Engineer: The target is a carboxypeptidase regulatory-like domain-containing protein.

Target sequence: MTWITLFGVAIVVPALYHYPKAYATPVHAHDRACSVASLKGTYAFRRTGVNNVAGGPIAQIGIAVFNGDGTRGPIRTSRSTNGEIRDWTDVPPSGSYTVDPDCTGSFFDADGTKSNNVVVLDGGKRFFLLSVAPDTITVEEGHRFEGAD

Starting minibinder sequence: MPMSEEERRDLDRRIVNLVARRIAAYAAMQMPPEDAAEAERLLAEFIDNPTEENFERLMEFLKQFMDLDDYVTNKNPDLEMAFKNAMRILRR

The two are predicted to dock like this:
């Protein structure tokens, strides 16, 4: 029996009991736990879709760093927006991210706005990203290629 | 399918409002409360009457508390294109 005391309140935490693993395990089974540390390293990414706020169809590639602690950046990226090219640009570190134990999470811009939802795959080797910005229908995928710790 | 005139006007309004709200929200993180209140007043004025003049009044105030060019260009590249679109809309 383990006690956890928080600000004068004692919380009894029972000893963990190993649960037999059942076949056909639910999506939220503990054997697939993730955390912010799952996204760590340097990733190549690509993003496609339509961003009507930015001017229409987009296609983008780049390299993004995730630090494994909820911070991200820098990014080096190139983008086409309706045929208007932004050539390679360096984007300094900014914003943050979360990853929950079920391997879902979110990205946030520097102003605290949620910009994307993320699914982390293969223990953090890959991710899928969906924009939640208004008037935007884009998906992104990323693949880690450096910093495999 | 071509967007209707009404749908285009609604999207244009959402674009200019989004840009204004995002820049103001970022700037407010760097402000004392009384300046944040003035930013909110100027933002509300722009939302109610989205003219180039009101947008410029808002941006001139916000620039006292942030590097607008750095934010729009370097920290949020997607916002850069949205900002350009907002300016095109407001200049009509």
């Amino acid at each position: 029996m383990t006690w956890i005391t928080l600000f004068g309140v004692a919380i009894v935490v029972p000893a963990l009991y190993h649960y037999p693993k059942a076949y056909a395990t639910p999506v939220h089974a503990h054997d697939r736990a993730c955390s912010v540390a799952s996204l760590k390293g340097t990733y190549a990414f690509r993003r496609t879709g339509v961003n009507n706020v930015a001017g229409g169809p987009i296609a983008q590639i780049g390299i993004a760093v995730f630090n494994g602690d909820g911070t991200r950046g820098p990014i080096r990226t190139s983008r086409s927006t309706n045929g208007e090219i932004r050539d390679w640009t360096d984007v300094p570190p900014s914003g943050s991210y979360t990853v929950d134990p079920d391997c879902t999470g979110s990205f946030f811009d520097a102003d605290g706005t949620k910009s994307n939802n993320v699914v982390v795959l293969d223990g953090g080797k890959r991710f899928f990203l969906l924009s939640v910005a208004p008037d935007t229908i884009t998906v992104e995928e990323g693949h880690r290629f450096e910093g495999a710790d | 399918m071509p967007m209707s005139e009404e749908e285009r006007r609604d999207l244009d309004r959402r674009i200019v409002n989004l840009v204004a709200r995002r820049i103001a929200a970022y700037a407010a993180m760097q402000m004392p409360p009384e300046d944040a209140a003035e930013a909110e007043r100027l933002l509300a004025e722009f939302i109610d009457n989205p003219t180039e003049e009101n947008f410029e009044r808002l941006m001139e105030f916000l620039k006292q508390f942030m590097d607008l060019d750095d934010y729009v260009t370097n920290k949020n590249p997607d916002l850069e294109m949205a900002f350009k679109n907002a300016m095109r809309i407001l200049r009509r």

Analyst: The structures and binding effects here, however plausible, are computed rather than measured.

Engineer: Is binding enhanced by the binder substitutions L62A and N74T?

Analyst: No, predicted binding is essentially unaltered, so the starting sequence remains the working design. Position 62 in helix 3 makes no lasting target contact either way, and Thr74 in helix 4 rests against target Pro92 as asparagine does.

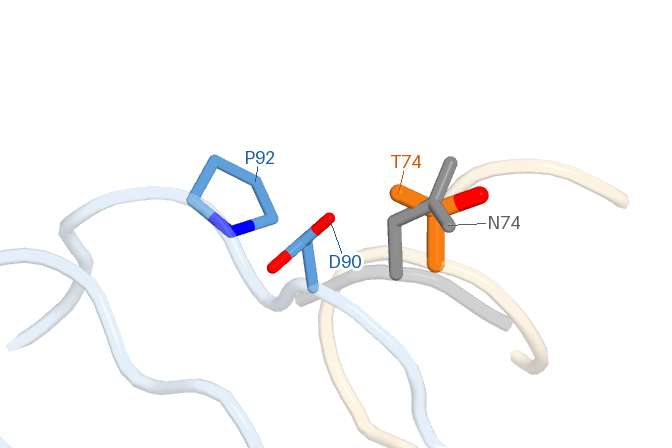
N74T near target Asp90 and Pro92, with the old side chain gray, the new one orange and target residues blue. The close-ups each come from a single predicted structure, whose polar contacts are dashed; only those that persist from model to model count as bonds in the text.

Engineer: Does R21K with M29Q and M81F improve on the working design?

Analyst: Yes, predicted binding improves, and all three carry forward. In helix 5, Met81 touches target Ala54 and Glu84, whereas Phe81 lies against Ala54, Arg79, Thr81 and Arg86, a plausible setting for a broad ring. In helix 1, Gln29 trades methionine's packing on target Asp111 for a hydrogen bond to its backbone, while position 21 stays off the interface. The binder also shifts, pairing its Lys84 with target Glu84, so no substitution earns sole credit.

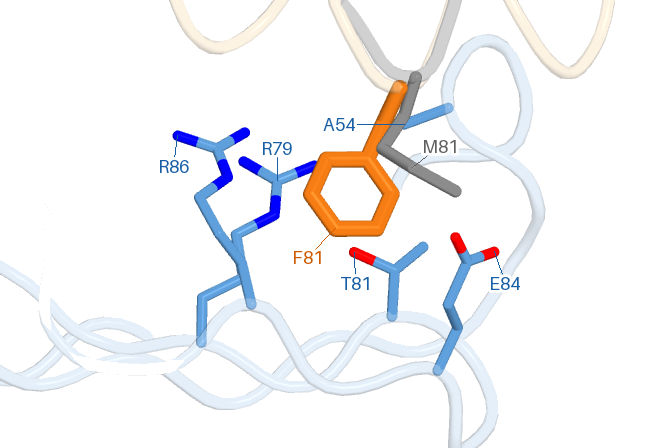
M81F with target Ala54, Arg79, Thr81, Glu84 and Arg86.

Engineer: With R14K, A82I and K84M, does the binder fare better or worse?

Analyst: Far worse in the prediction, with no reliable bound structure. Binder Arg14 in helix 1 normally forms a salt bridge with target Asp135, which lysine may reproduce poorly. In helix 5, methionine cannot keep the bridge to target Glu84, and isoleucine may crowd target Val53 where alanine fits. Any of these could be responsible.

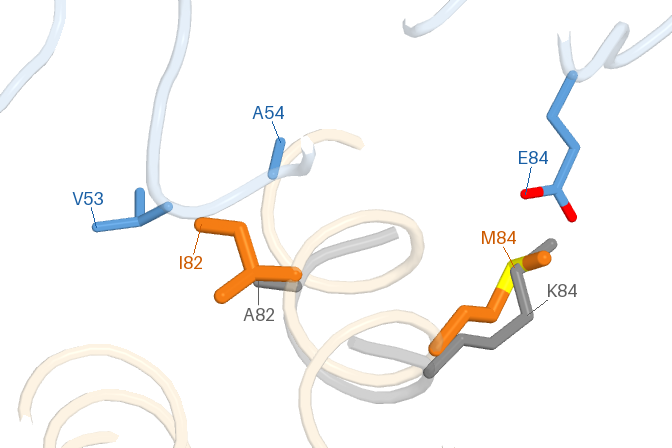
A82I and K84M with target Val53, Ala54 and Glu84.

Engineer: Is binding enhanced by L18E and R22E?

Analyst: No, it is predicted to be greatly diminished, and the model finds no convincing placement. In helix 1, Leu18 covers target Val53 and Pro134, while Arg22 pairs with target Asp109 and Asp111 and touches Thr113. Reversing the charge opposite those aspartates is the likelier problem.

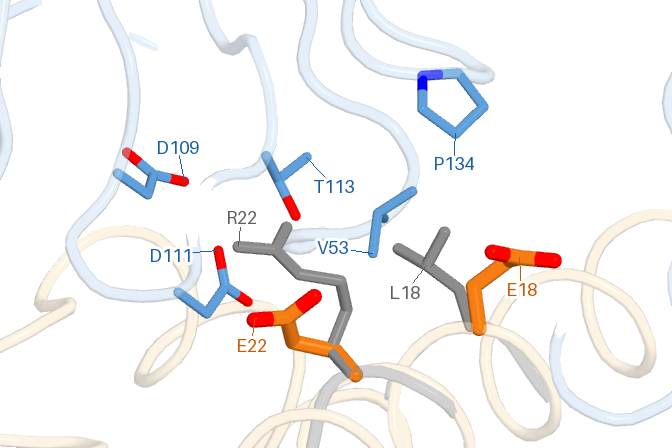
R22E and L18E laid onto the working design's pose, with target Val53, Asp109, Asp111, Thr113 and Pro134.

Engineer: Does the R22Y, L43Y, D78W mutant improve binding?

Analyst: No, predicted binding declines sharply, leaving the complex uncertain. Tyrosine lacks Arg22's positive charge, and bulky tryptophan replaces Asp78 in helix 5, which forms salt bridges with target Arg47 and Arg79. Losing both charged anchors probably matters more than changing Leu43, in helix 2 and off the interface.

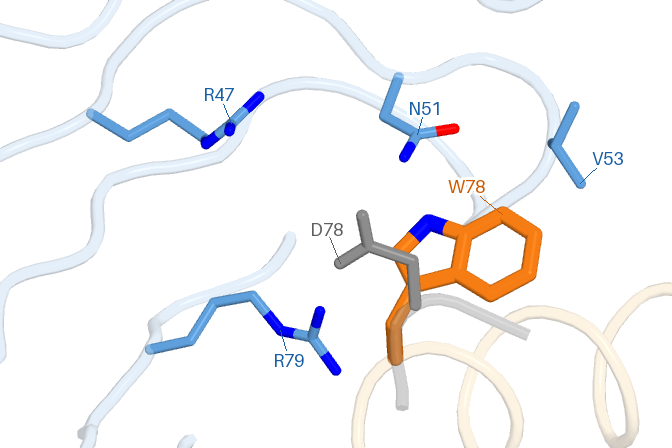
D78W with target Arg47, Asn51, Val53 and Arg79.

Engineer: Are L11T and N85S better or worse for binding?

Analyst: Much worse, by prediction, with no dependable binding arrangement. Leu11 in helix 1 sits against target Asn52 and Asp135. Asn85 in helix 5 hydrogen-bonds to the backbone of target Asn52 and Val53 and touches Ala54. Both replacements are smaller and may fall short of these loops.

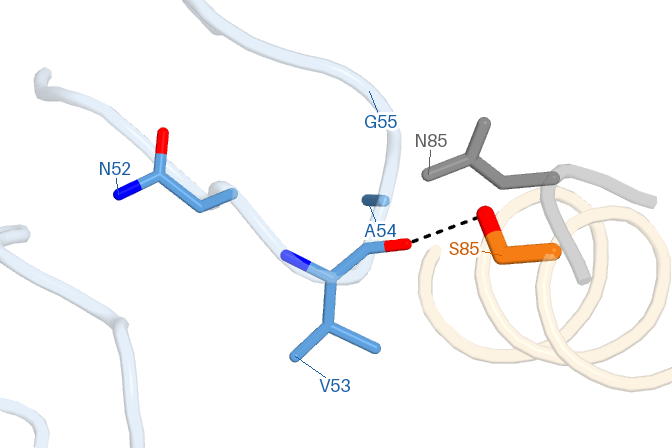
N85S with target Asn52, Val53, Ala54 and Gly55.

Engineer: Do R22I, E80H and F81L enhance binding?

Analyst: No, modelled binding is greatly diminished, and the binder's position is unresolved. Arg22's salt bridges are again at stake, along with the one from Glu80 in helix 5 to target Arg86, and leucine offers less surface than Phe81. Each mutant lacking Arg22 has fared badly, though always with other substitutions.

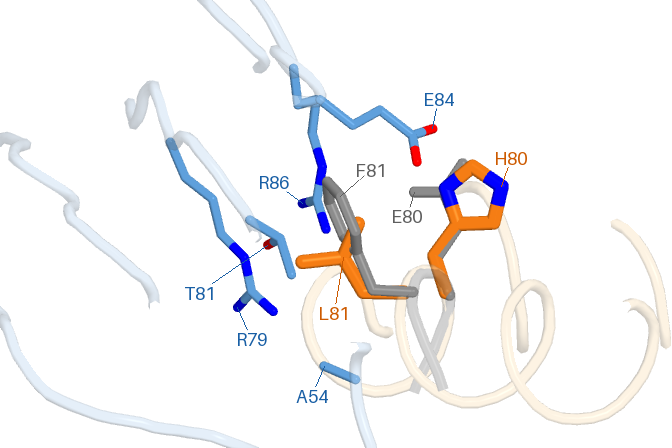
F81L and E80H laid onto the working design's pose, with target Ala54, Arg79, Thr81, Glu84 and Arg86.

Engineer: Does binding improve with Y26D and F81D?

Analyst: No, it is predicted to decline. Asp81 gains a salt bridge to target Arg79 and a hydrogen bond to Thr81, but loses the ring's contact with Arg86. In helix 1, Asp26 gives up tyrosine's packing on target Asp111 and may repel it. The binder shifts, separating its Arg22 from target Asp111 and Thr113, and its Leu18 from Pro134. The new polar bonds apparently cannot compensate.

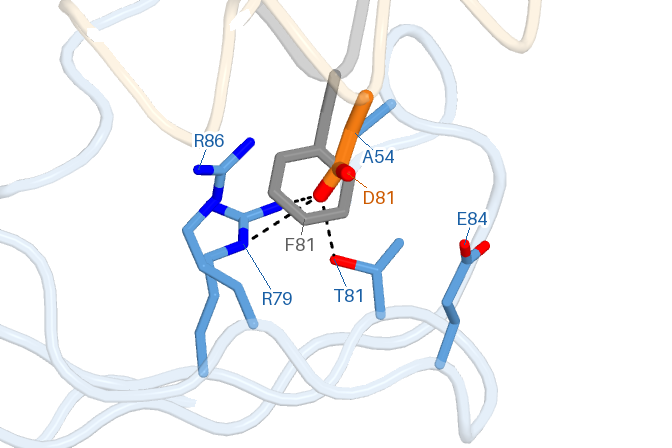
F81D with target Ala54, Arg79, Thr81, Glu84 and Arg86.

Engineer: Do L18Q and A25K strengthen or weaken the binder's hold on the target?

Analyst: They are predicted to strengthen it, and both join the working design. Gln18 leaves target Val53, keeps Pro134 and hydrogen-bonds to Asp135. Further along helix 1, Ala25 makes no lasting contact, but Lys25 reaches target Asp111 and hydrogen-bonds to Thr113. A long, positive side chain plausibly suits this acidic loop, although binder Tyr71 loses a hydrogen bond to Asp111.

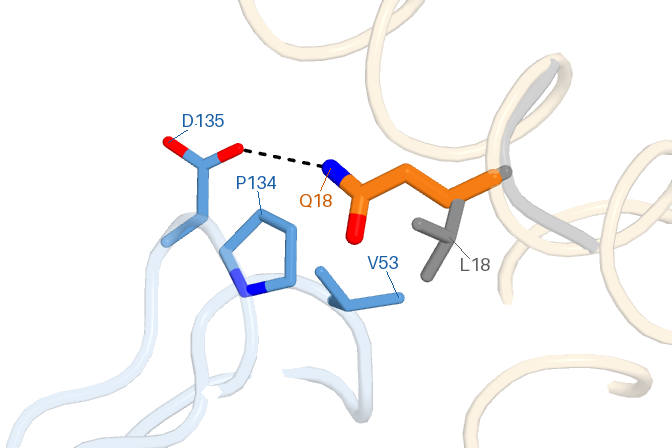
L18Q with target Val53, Pro134 and Asp135.

Engineer: Is binding enhanced by Q29M and A82S?

Analyst: No, computed binding is essentially unaltered, so neither is kept. Met29 trades the backbone hydrogen bond at target Asp111 for packing on Ala110 and Asp111, suggesting that bond is dispensable. Ser82, still small, touches target Val53 as alanine does.

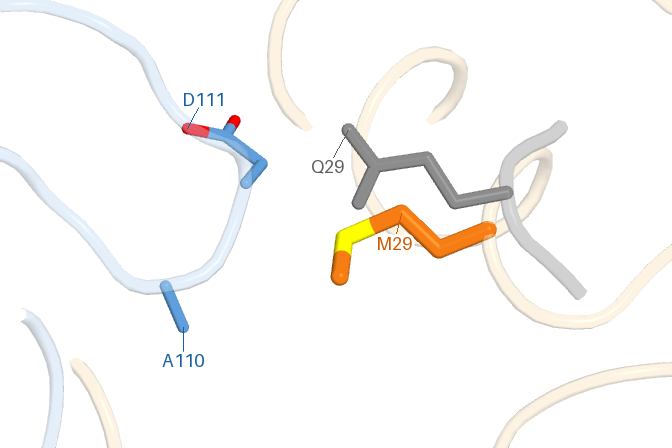
Q29M with target Ala110 and Asp111.

Engineer: Does the L11R, F81Q, K84H mutant bind more strongly?

Analyst: No, predicted binding declines. Arg11 only grazes target Asn52 and loses Asp135, and His84 drops the salt bridge to target Glu84. Gln81 hydrogen-bonds to target Arg79 and Thr81 but leaves Ala54, Glu84 and Arg86. Again a polar residue there covers less of the target, though its share of the decline is unclear.

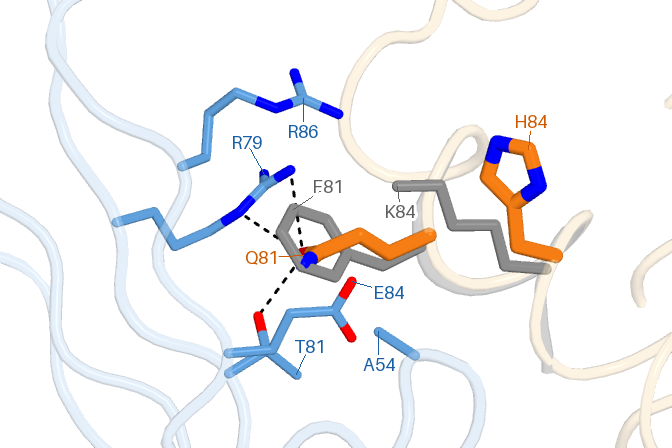
F81Q and K84H with target Ala54, Arg79, Thr81, Glu84 and Arg86.

Engineer: How does the K75A, E80P mutant compare with the working design?

Analyst: It is predicted to bind better, and both substitutions carry forward. Ala75 in helix 4 loses a backbone hydrogen bond to target Ser94 and just brushes Val91. Pro80 packs against target Arg86 in place of a salt bridge. Meanwhile, binder Thr73 gains a backbone hydrogen bond to Arg86, and binder Asn85 regains one to Asn52's backbone. Proline may steady the start of helix 5, but the contacts do not clearly explain the gain.

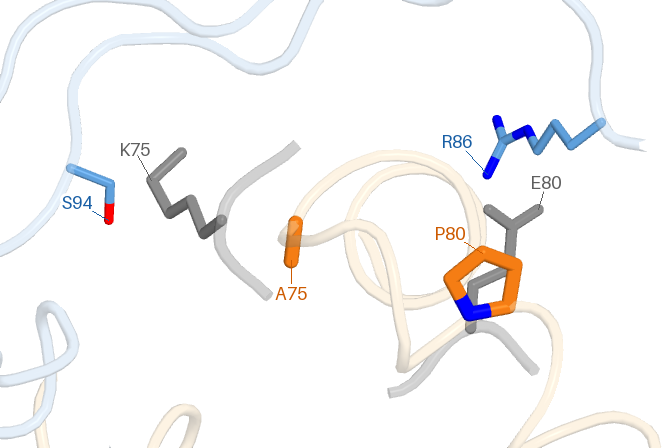
K75A and E80P with target Arg86 and Ser94.

Engineer: Do R14L, N74M and D78S enhance binding?

Analyst: No, predicted binding is greatly diminished. Leu14 packs on target Pro134 and Asp135 without arginine's salt bridge. Ser78 hydrogen-bonds to target Asn51 and Arg79, replacing the bridges to Arg47 and Arg79. Met74 firms up a light contact with target Pro92, while binder Ile15 and Asn85 lose contact with Asn52. Neutral contacts seem poor replacements for these charge pairs.

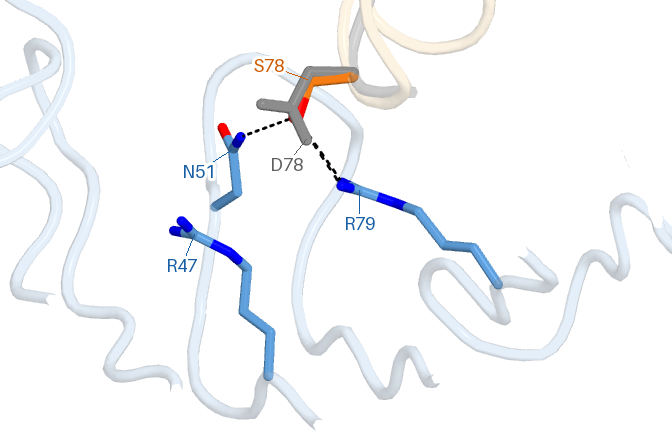
D78S with target Arg47, Asn51 and Arg79.

Engineer: Do A36R and N85R improve on the working design?

Analyst: No, modelled binding declines steeply. Position 36 in helix 2 stays off the interface, making N85R the likelier cause. Arg85 touches target Gly55 but gives up the backbone hydrogen bonds to Asn52 and Val53 and the packing on Ala54. Together with the serine mutant, this suggests that asparagine has the length and amide group this loop needs.

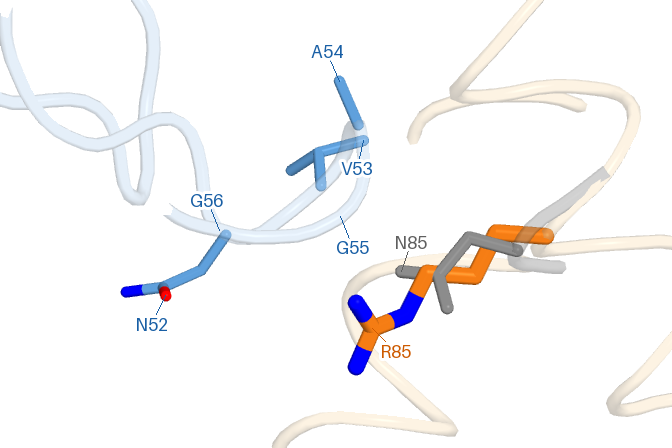
N85R with target Asn52, Val53, Ala54, Gly55 and Gly56.

Engineer: Do Q18E and F81M help or hinder binding?

Analyst: Neither; predicted binding looks about equal, and the working design stands. Gln18 by now only packs on target Pro134, and Glu18 touches both Pro134 and Val53. That tolerance points further to R22E in the earlier double mutant. Met81 keeps the ring's target contacts except Arg79, so an aromatic side chain seems optional.

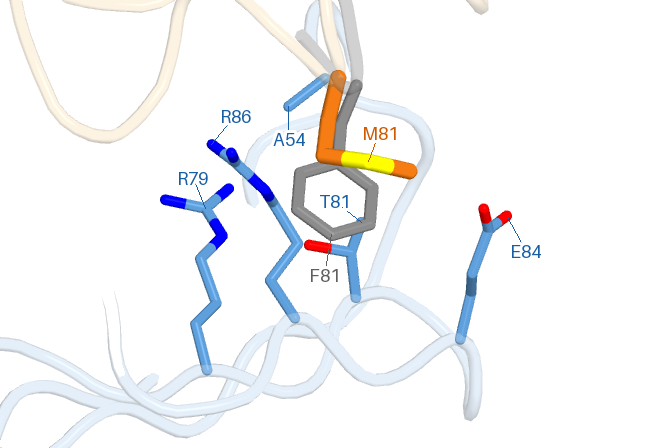
F81M with target Ala54, Arg79, Thr81, Glu84 and Arg86.

Engineer: Which design is best overall?

Analyst: The one carrying L18Q, R21K, A25K, M29Q, K75A, E80P and M81F. It is predicted to bind far better than the starting design, with a confidently modelled interface.

Final sequence: MPMSEEERRDLDRRIVNQVAKRIAKYAAQQMPPEDAAEAERLLAEFIDNPTEENFERLMEFLKQFMDLDDYVTNANPDLPFAFKNAMRILRR

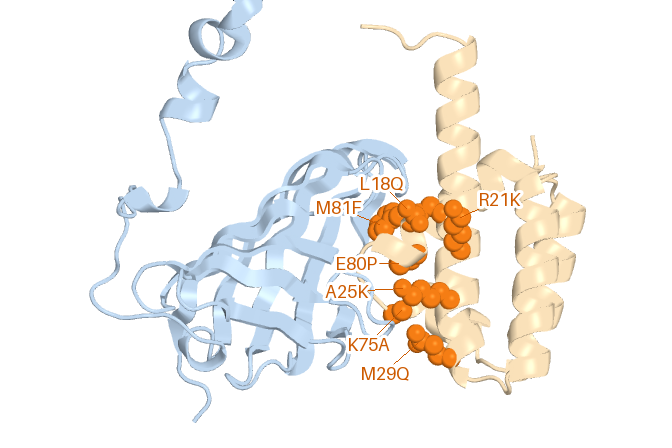
The final complex, with the target pale blue, the binder pale orange and side chains that differ from the start as orange spheres.

Engineer: What does this target want from a binder?

Analyst: The predictions favor matched charges and close packing from helices 1 and 5, though the evidence comes from combined substitutions. On helix 1, they favor Arg14 facing target Asp135, Arg22 and Lys25 facing the Asp109 to Thr113 loop, and nonpolar Leu11 and Ile15 beside target Asn52 and Val53. Binder positions 18 and 29 are more forgiving.

On helix 5, they favor Asp78 against target Arg47 and Arg79, Pro80 against target Arg86, phenylalanine or methionine at 81, a small residue at 82, Lys84 opposite target Glu84, and Asn85 bonding to the backbone of target Asn52 and Val53. They disfavor neutralizing the charges at binder positions 14, 22 and 78, placing acids opposite target Asp111, making position 81 polar, and replacing Asn85.